Edits to a minibinder against an Acetobacteraceae metal-binding protein

The target was a metal-binding protein from Acetobacteraceae, with this sequence: MNDLPARTPEESQVERPALHICVTCLRPDPDGVPLGRTLYETLCDRADAGHVILQPVLCLAACGSGCTATISMPGKWAWLLGHLDPAKADDLLTYAGLYAASKTGAVMPSKRPSSLNDMILGRFPALLPTSQEPT

The starting design was an 80-residue minibinder: DLPRMLKRKIEYLGRVGNSAVAQLQFLAVAVKMLMKGSPRKVANLVISMLEEELKKHPNSQSIKYYLEIFRSGEYLEMFQ

Computed backbone of the complex, before any changes:
């Protein structure tokens, strides 16, 4: 054990869930904006930035399952989400809060907004913590 | 073609290390393949590709982490 003081206390107490939204999924037409991009932008407009991290991603290999996203947080199960669309943005933000409050990252189906009943496509072990890419 | 996609995601993970995007993209393909059936066959394929990529990036923390998850059987928790 090092002689250093506790790590940045209280600062990390407000760890936030991260939603990674696929912004390339489901174009309504060849020249249109992908529905995933619209979902991402809607979330950015409505989210309280102090409560969720929103990040775009280009592909989650699940475009056939509607708009897709992942949710993750240090030390918790992460989840692959599908069957999303821009109309579900508020419900997805509600879910993100429930996820963050759960110790394991599991949220009982009865606690989730009903519009999201079929969103879970899979789950992942906790991510290895992200290192910044200094190069 | 899921096996080809899996290989590309593992190669990207090897190049960029502990990137959350790289991990999530790899895991998404792996889960999709595991849920199609034959999870042990998929796990063996994942292990083989991760071992090959580890030769290119011997100090990769993320490749080592996922090798342990797949070798230990922990991957079975991904699609309950």
């Amino acid at each position: 054990m090092n002689d250093l003081p506790a790590r940045t206390p209280e600062e990390s107490q407000v760890e936030r869930p991260a939603l990674h939204i696929c912004v390339t999924c489901l174009r309504p037409d060849p020249d249109g904006v992908p529905l995933g991009r619209t979902l991402y932008e809607t979330l950015c407009d409505r989210a309280d930035a102090g409560h969720v991290i929103l990040q775009p991603v280009l592909c989650l290999a699940a475009c056939g399952s509607g708009c897709t996203a992942t949710i993750s947080m240090p030390g918790k199960w992460a989840w692959l989400l599908g069957h999303l669309d821009p109309a579900k943005a508020d419900d997805l933000l509600t879910y993100a809060g429930l996820y963050a409050a759960s110790k394991t990252g599991a949220v009982m189906p009865s606690k989730r907004p009903s519009s999201l009943n079929d969103m879970i496509l899979g789950r992942f072990p906790a991510l290895l913590p992200t290192s910044q890419e200094p190069t | 073609d899921l096996p080809r996609m899996l290989k590309r995601k593992i190669e990207y993970l090897g190049r960029v290390g502990n990137s959350a995007v790289a991990q999530l993209q790899f895991l998404a393909v792996a889960v999709k393949m595991l849920m199609k059936g034959s999870p042990r066959k998929v796990a063996n394929l994942v292990i083989s590709m991760l071992e090959e990529e580890l030769k290119k990036h011997p100090n990769s923390q993320s490749i080592k982490y996922y090798l342990e998850i797949f070798r230990s059987g922990e991957y079975l928790e991904m699609f309950q």

All structures and outcomes described here are model predictions, and none has been tested experimentally.

Round 1 made the edit A28Y in the binder's second helix, which probably impaired binding. The alanine had rested against target L60 and L80. The tyrosine kept L80 and reached target F124 but gave up L60, suggesting that a large ring could not settle where the methyl group had fitted. The starting sequence remained the working design.

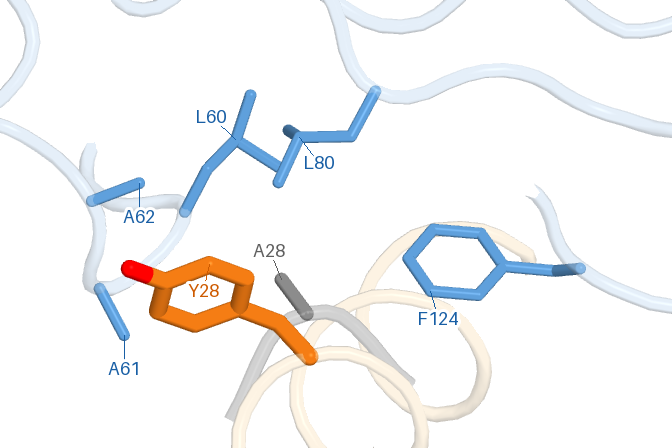
A28Y beside target L60, A61, A62, L80 and F124, with the old side chain in gray, the new one in orange and target residues in blue. Here and below, any dashes link polar atoms that lie close in one sampled model; the discussion ignores those that don't recur across predictions.

Round 2 paired Q23F in the second helix with E77Q in the fifth, and the variant was predicted to be strongly affinity-lowering. Binder Q23 had lain against target L127 and L128 and hydrogen-bonded to the L128 backbone, while binder E77 had formed a salt bridge with target R123. Phenylalanine cannot make that hydrogen bond, and glutamine lacks the charge for the bridge. Either loss could have mattered, but the variant could not be placed reliably on the target, so its contacts were unknown. Both edits were dropped.

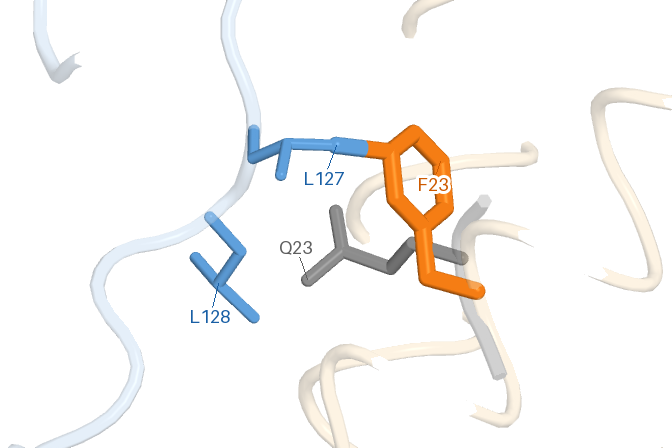
Q23F with target L127 and L128.

Round 3 combined A28W with M78Y in the fifth helix, which presumably made the binder inferior to the working design at binding the target. The tryptophan spread over target C22, V57, C59, A69, T70, L80 and F124 but lost L60, and the binder shifted so that its own M5 and K9 met that leucine. Binder Y78 preserved the methionine's backbone hydrogen bond to target R123. The edits were not separated, but a second setback with a large ring at position 28 suggested that bulk there displaced the binder. Neither was kept.

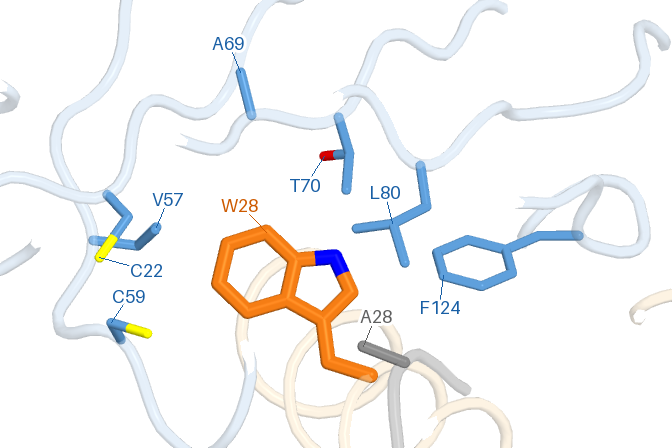
A28W among target C22, V57, C59, A69, T70, L80 and F124.

Round 4 tried Y65K in the fourth helix, and the predicted binding outcome, compared with the working design, was a loss. Like the tyrosine, the lysine hydrogen-bonded to the backbone of target A126 and lay against L128, although binder N18 lost its contact with target T130. Such similar contacts explained little. A flat, rigid ring may simply have covered the leucine better than a flexible, charged chain. Y65 stayed.

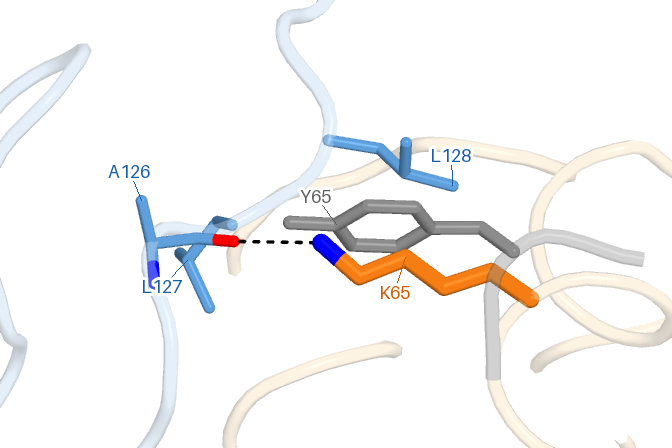
Y65K with target A126, L127 and L128.

Round 5 introduced Q23W together with Q61I in the fourth helix, and this variant was expected to bind far less tightly than the working design. Binder Q61 had only grazed target L128, whereas Q23 had bonded to its backbone. The variant had no dependable modelled position on the target. As in round 2, a bulky aromatic in place of Q23 was a reasonable suspect, but the accompanying edit prevented a firm assignment. Both were discarded.

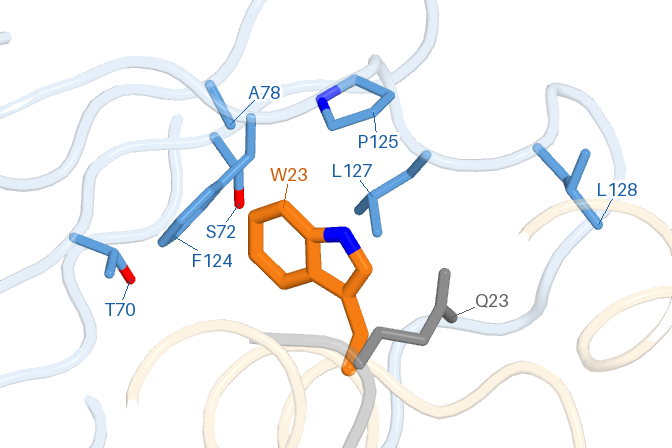
Q23W with target T70, S72, A78, F124, P125, L127 and L128.

Round 6 made M35K in the second helix and S62A in the fourth, giving a predicted gain in affinity. The methionine had only brushed target L121, and the lysine hydrogen-bonded to that residue's backbone, a natural job for an amine on a long side chain. Binder position 62 stayed in marginal contact with target L128, and binder Q25 took over from V21 against target V57. The new hydrogen bond was a plausible cause, though alanine also favors helices more than serine does. Both edits entered the working design.

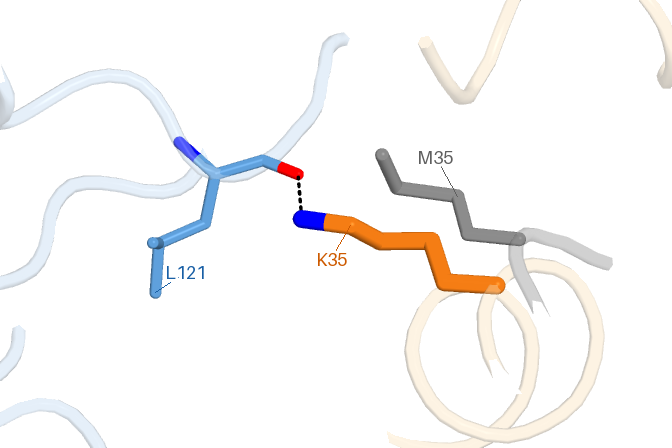
M35K beside target L121.

Round 7 tested Q61E, which probably made no difference to binding. Glutamine and glutamate both just skimmed target L128, so the added charge appeared to find neither a partner nor a conflict at this edge of the interface. The working design kept Q61.

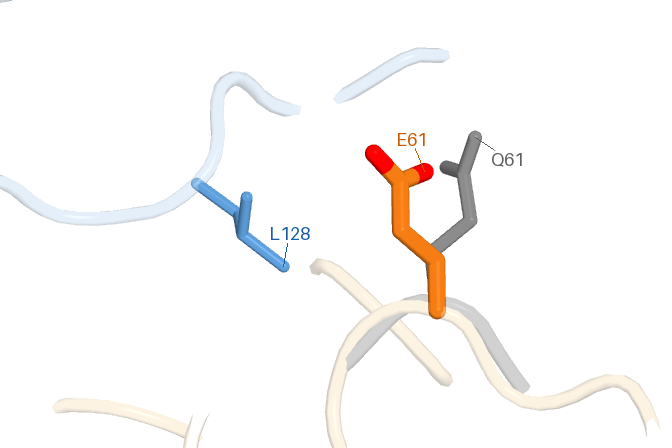
Q61E beside target L128.

Round 8 made Y66R in the fourth helix, a variant computed to be strongly affinity-lowering. The tyrosine had made only glancing contact with target L127 and L128. The arginine retained the touch on L127, and binder M5 came away from target A61. These small changes did not account for so large a loss. The ring may have supported the binder's own packing, or a charge may have been unwelcome beside the target's leucines. The edit was dropped.

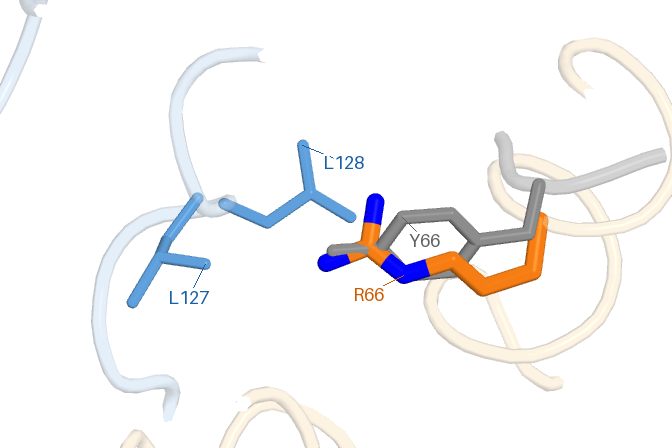
Y66R with target L127 and L128.

Round 9 put L24R and K35R into the second helix, presumably leaving the binder far inferior to the working design in affinity. Binder L24 had nestled among target H20, T70, F124 and L127. Arginine there hydrogen-bonded to target H20 and S72 but lost T70 and F124, while binder R35 maintained the bond to the target L121 backbone. Because the change at 35 was conservative, the likelier cause was a charge placed in a largely nonpolar site, where new hydrogen bonds may not have repaid the cost of shedding water. Neither edit was kept.

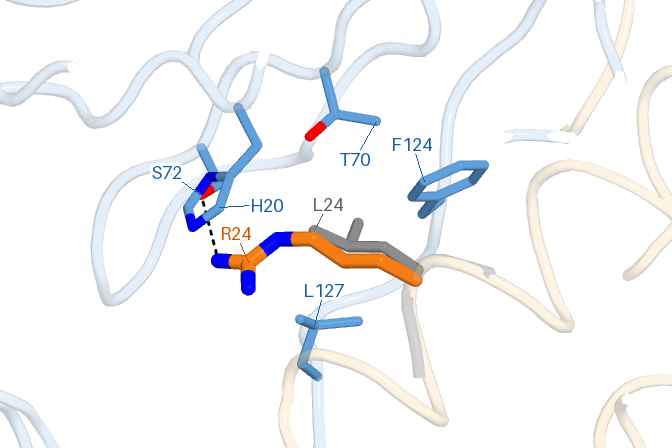
L24R among target H20, T70, S72, F124 and L127.

Round 10 brought A20P and V31L, both in the second helix, and the modelled binding outcome against the working design was a gain. Proline, like alanine, lightly touched target H20, L127 and T130, and leucine, like valine, sat against target F124. Binder M5 lost its contact with target A61, which therefore seemed dispensable. The contacts did not explain the improvement. Leucine may have filled the space by F124 more snugly, or proline may have steadied the start of the helix. Both edits were carried forward.

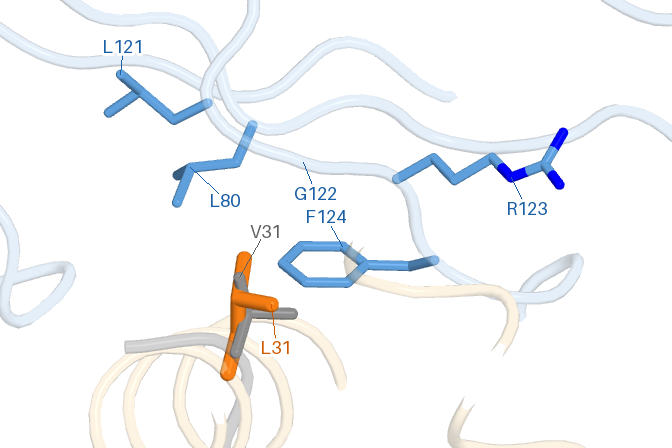
V31L with target L80, L121, G122, R123 and F124.

Round 11 combined the reversion P20A with Q23Y, and the variant was expected to bind less tightly than the working design. The tyrosine lay against target L127, L128 and T130 but lacked the glutamine's hydrogen bond to the L128 backbone. Binder N18 also lost its contact with target L128 and its bond to the P129 backbone, while the light contacts at binder position 20 were unchanged. This again pointed to the value of Q23, although removing the proline could have contributed. P20 and Q23 stayed.

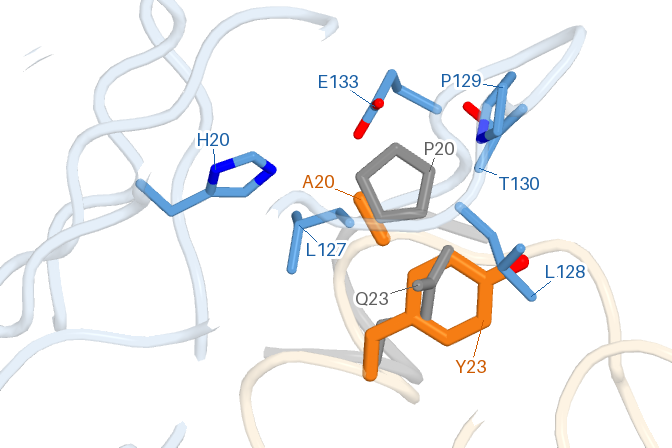
Q23Y and P20A with target H20, L127, L128, P129, T130 and E133.

Round 12 tried Q61E on the updated working design, and the predicted affinity was about level. The glutamate grazed target S131 as well as L128 but gained no firm interaction, consistent with a peripheral position. It was not adopted.

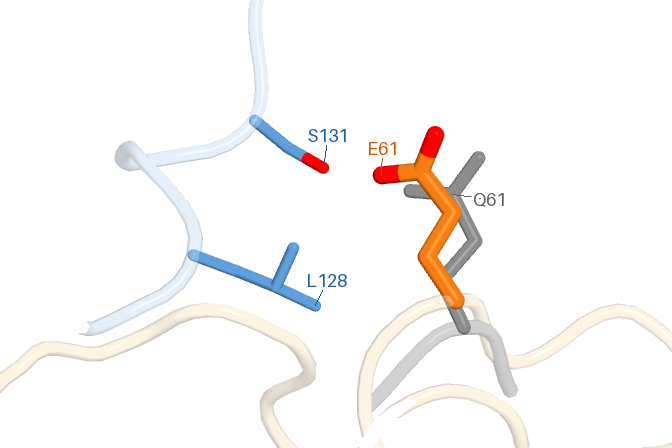
Q61E with target L128 and S131.

Round 13 paired L31H with E77D, which together probably left binding about the same. The histidine kept target F124, added L80 and G122, and hydrogen-bonded to the L121 backbone, while binder K35 lost its own bond there. The shorter aspartate held the salt bridge to target R123 but gave up the backbone hydrogen bond to it and the contact with target W77. Binder M78 also let go of R123, and binder L27 gained target P125. Gains and losses may have cancelled, and the working design was unchanged.

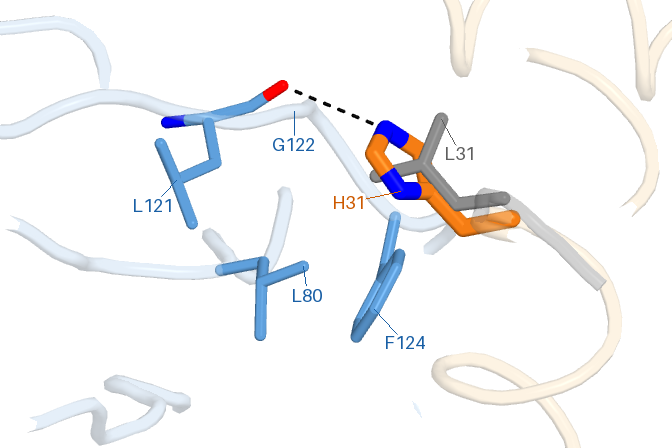
L31H with target L80, L121, G122 and F124.

Round 14 made L24Y along with Q80Y at the binder's C-terminus, and the variant was predicted to be affinity-lowering. Binder Y24 kept target H20, T70 and F124 but exchanged L127 for L60, which binder A28 no longer touched. Binder Y80 settled against target W79, I120 and R123, where the glutamine had hardly reached R123. One reading was that tyrosine overfilled the leucine's site and the extra terminal contacts could not compensate, but neither edit was tested alone. Both were dropped.

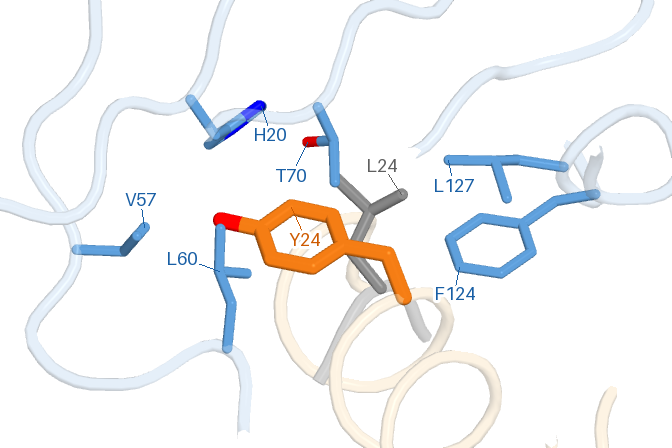
L24Y among target H20, V57, L60, T70, F124 and L127.

Round 15 tested V46T in the third helix, which presumably left the binder on par with the working design in affinity. Neither residue made lasting contact with the target, and threonine's similar size and branching likely made it an easy substitute. V46 was retained.

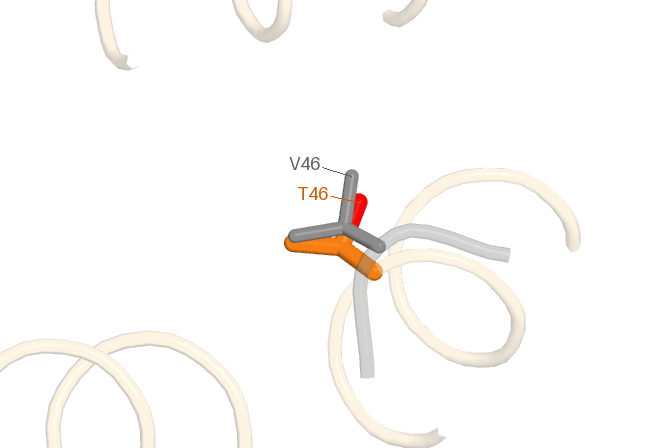
V46T, with no target residue close enough to be drawn.

Round 16 combined I69L in the fourth helix with M78R, and the computed binding outcome relative to the working design was a loss. The isoleucine had rested on target P125, which the leucine scarcely reached. The arginine touched target W77 and P125 but lost the methionine's packing against R123 and F124 and its backbone bond to R123. Binder E77 lost its salt bridge and binder Y65 its bond to target A126. New contacts from binder N59 to target T135 and from binder F79 to target F124 apparently did not offset this loosening. Neither edit was kept.

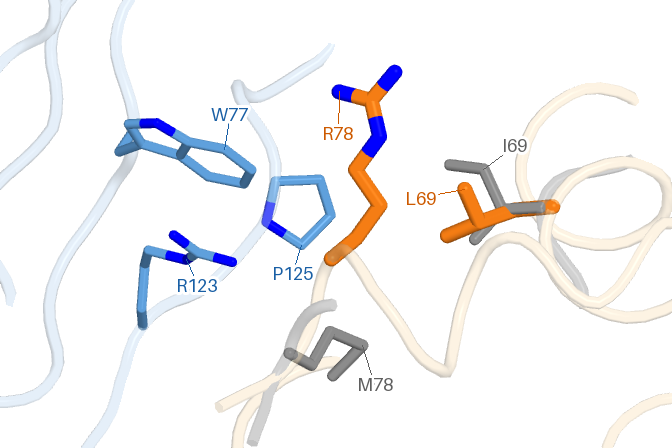
M78R and I69L with target W77, R123 and P125, the old binder laid onto the new pose.

Round 17 made P3E in the first helix, and the variant was expected to bind more tightly than the working design. Neither residue had a stable contact with the target. Elsewhere, binder L27 gained target P125 as binder M78 lost it, and binder E77 lost target W77 and its backbone bond to R123 while keeping the salt bridge. These shifts offered no clear explanation, and an indirect effect through helix stability or overall charge was possible. The edit was kept.

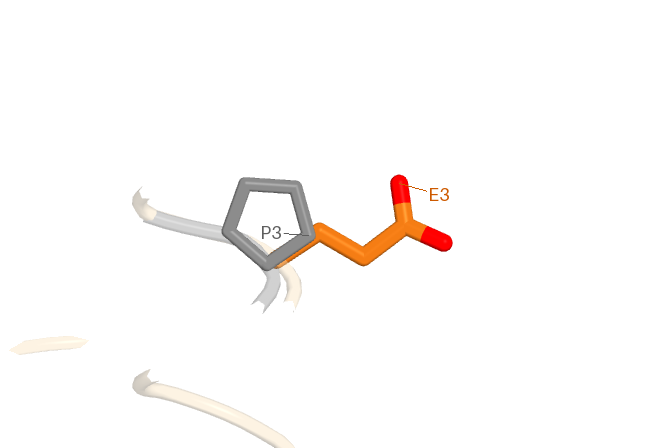
P3E, with no target residue near enough to be shown.

The best design came from round 17 and carried P3E, A20P, V31L, M35K and S62A. It was predicted to bind far better than the start, with a confidently modelled interface. Its sequence was: DLERMLKRKIEYLGRVGNSPVAQLQFLAVALKMLKKGSPRKVANLVISMLEEELKKHPNSQAIKYYLEIFRSGEYLEMFQ

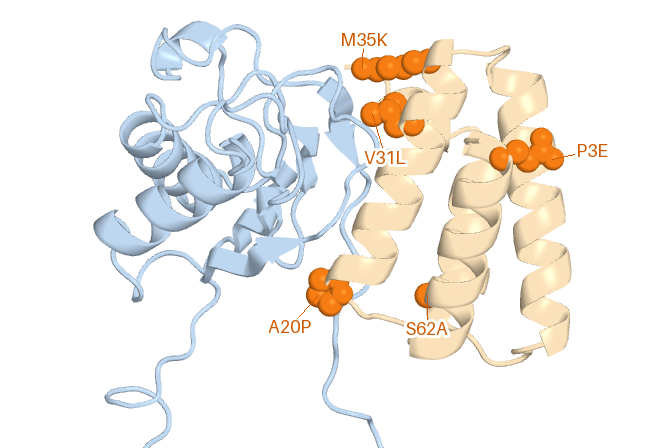
The whole final complex, with the target in pale blue, the binder in pale orange and the side chains that differ from the start as orange spheres.

The predictions favored a binder that laid nonpolar side chains around target F124 and hydrogen-bonded to the exposed backbone between target L121 and P129. The binder's second helix carried much of this interface. The favored pattern had leucine at 24 against target H20, T70, F124 and L127, leucines at 27 and 31 on F124, and a small residue at 28 beside target L60. Position 31 seemed to have some latitude, since histidine was tolerated alongside E77D.

Around that core, the favored design used polar groups to hold the target's backbone: binder N18 to P129, Q23 to L128, Q25 to C59, K32 to A61, K35 to L121 and Y65 to A126. It also kept binder I69 on target P125, an acidic residue at 77 for target R123, and binder M78 against R123 and F124. Single edits supported alanine over tyrosine at binder position 28, tyrosine over the basic residues tried at 65 and 66, and glutamate over proline at 3. Positions 46 and 61 accepted conservative changes.

The predictions disfavored large rings at binder position 28 and positive charge at 65 or 66. On the less direct evidence of paired edits, they also disfavored aromatics at 23, arginine or tyrosine at 24, and I69L combined with M78R. Larger side chains often touched more of the target without improving predicted binding, so a close fit with the backbone hydrogen bonds preserved appeared to be a better guide than added contact.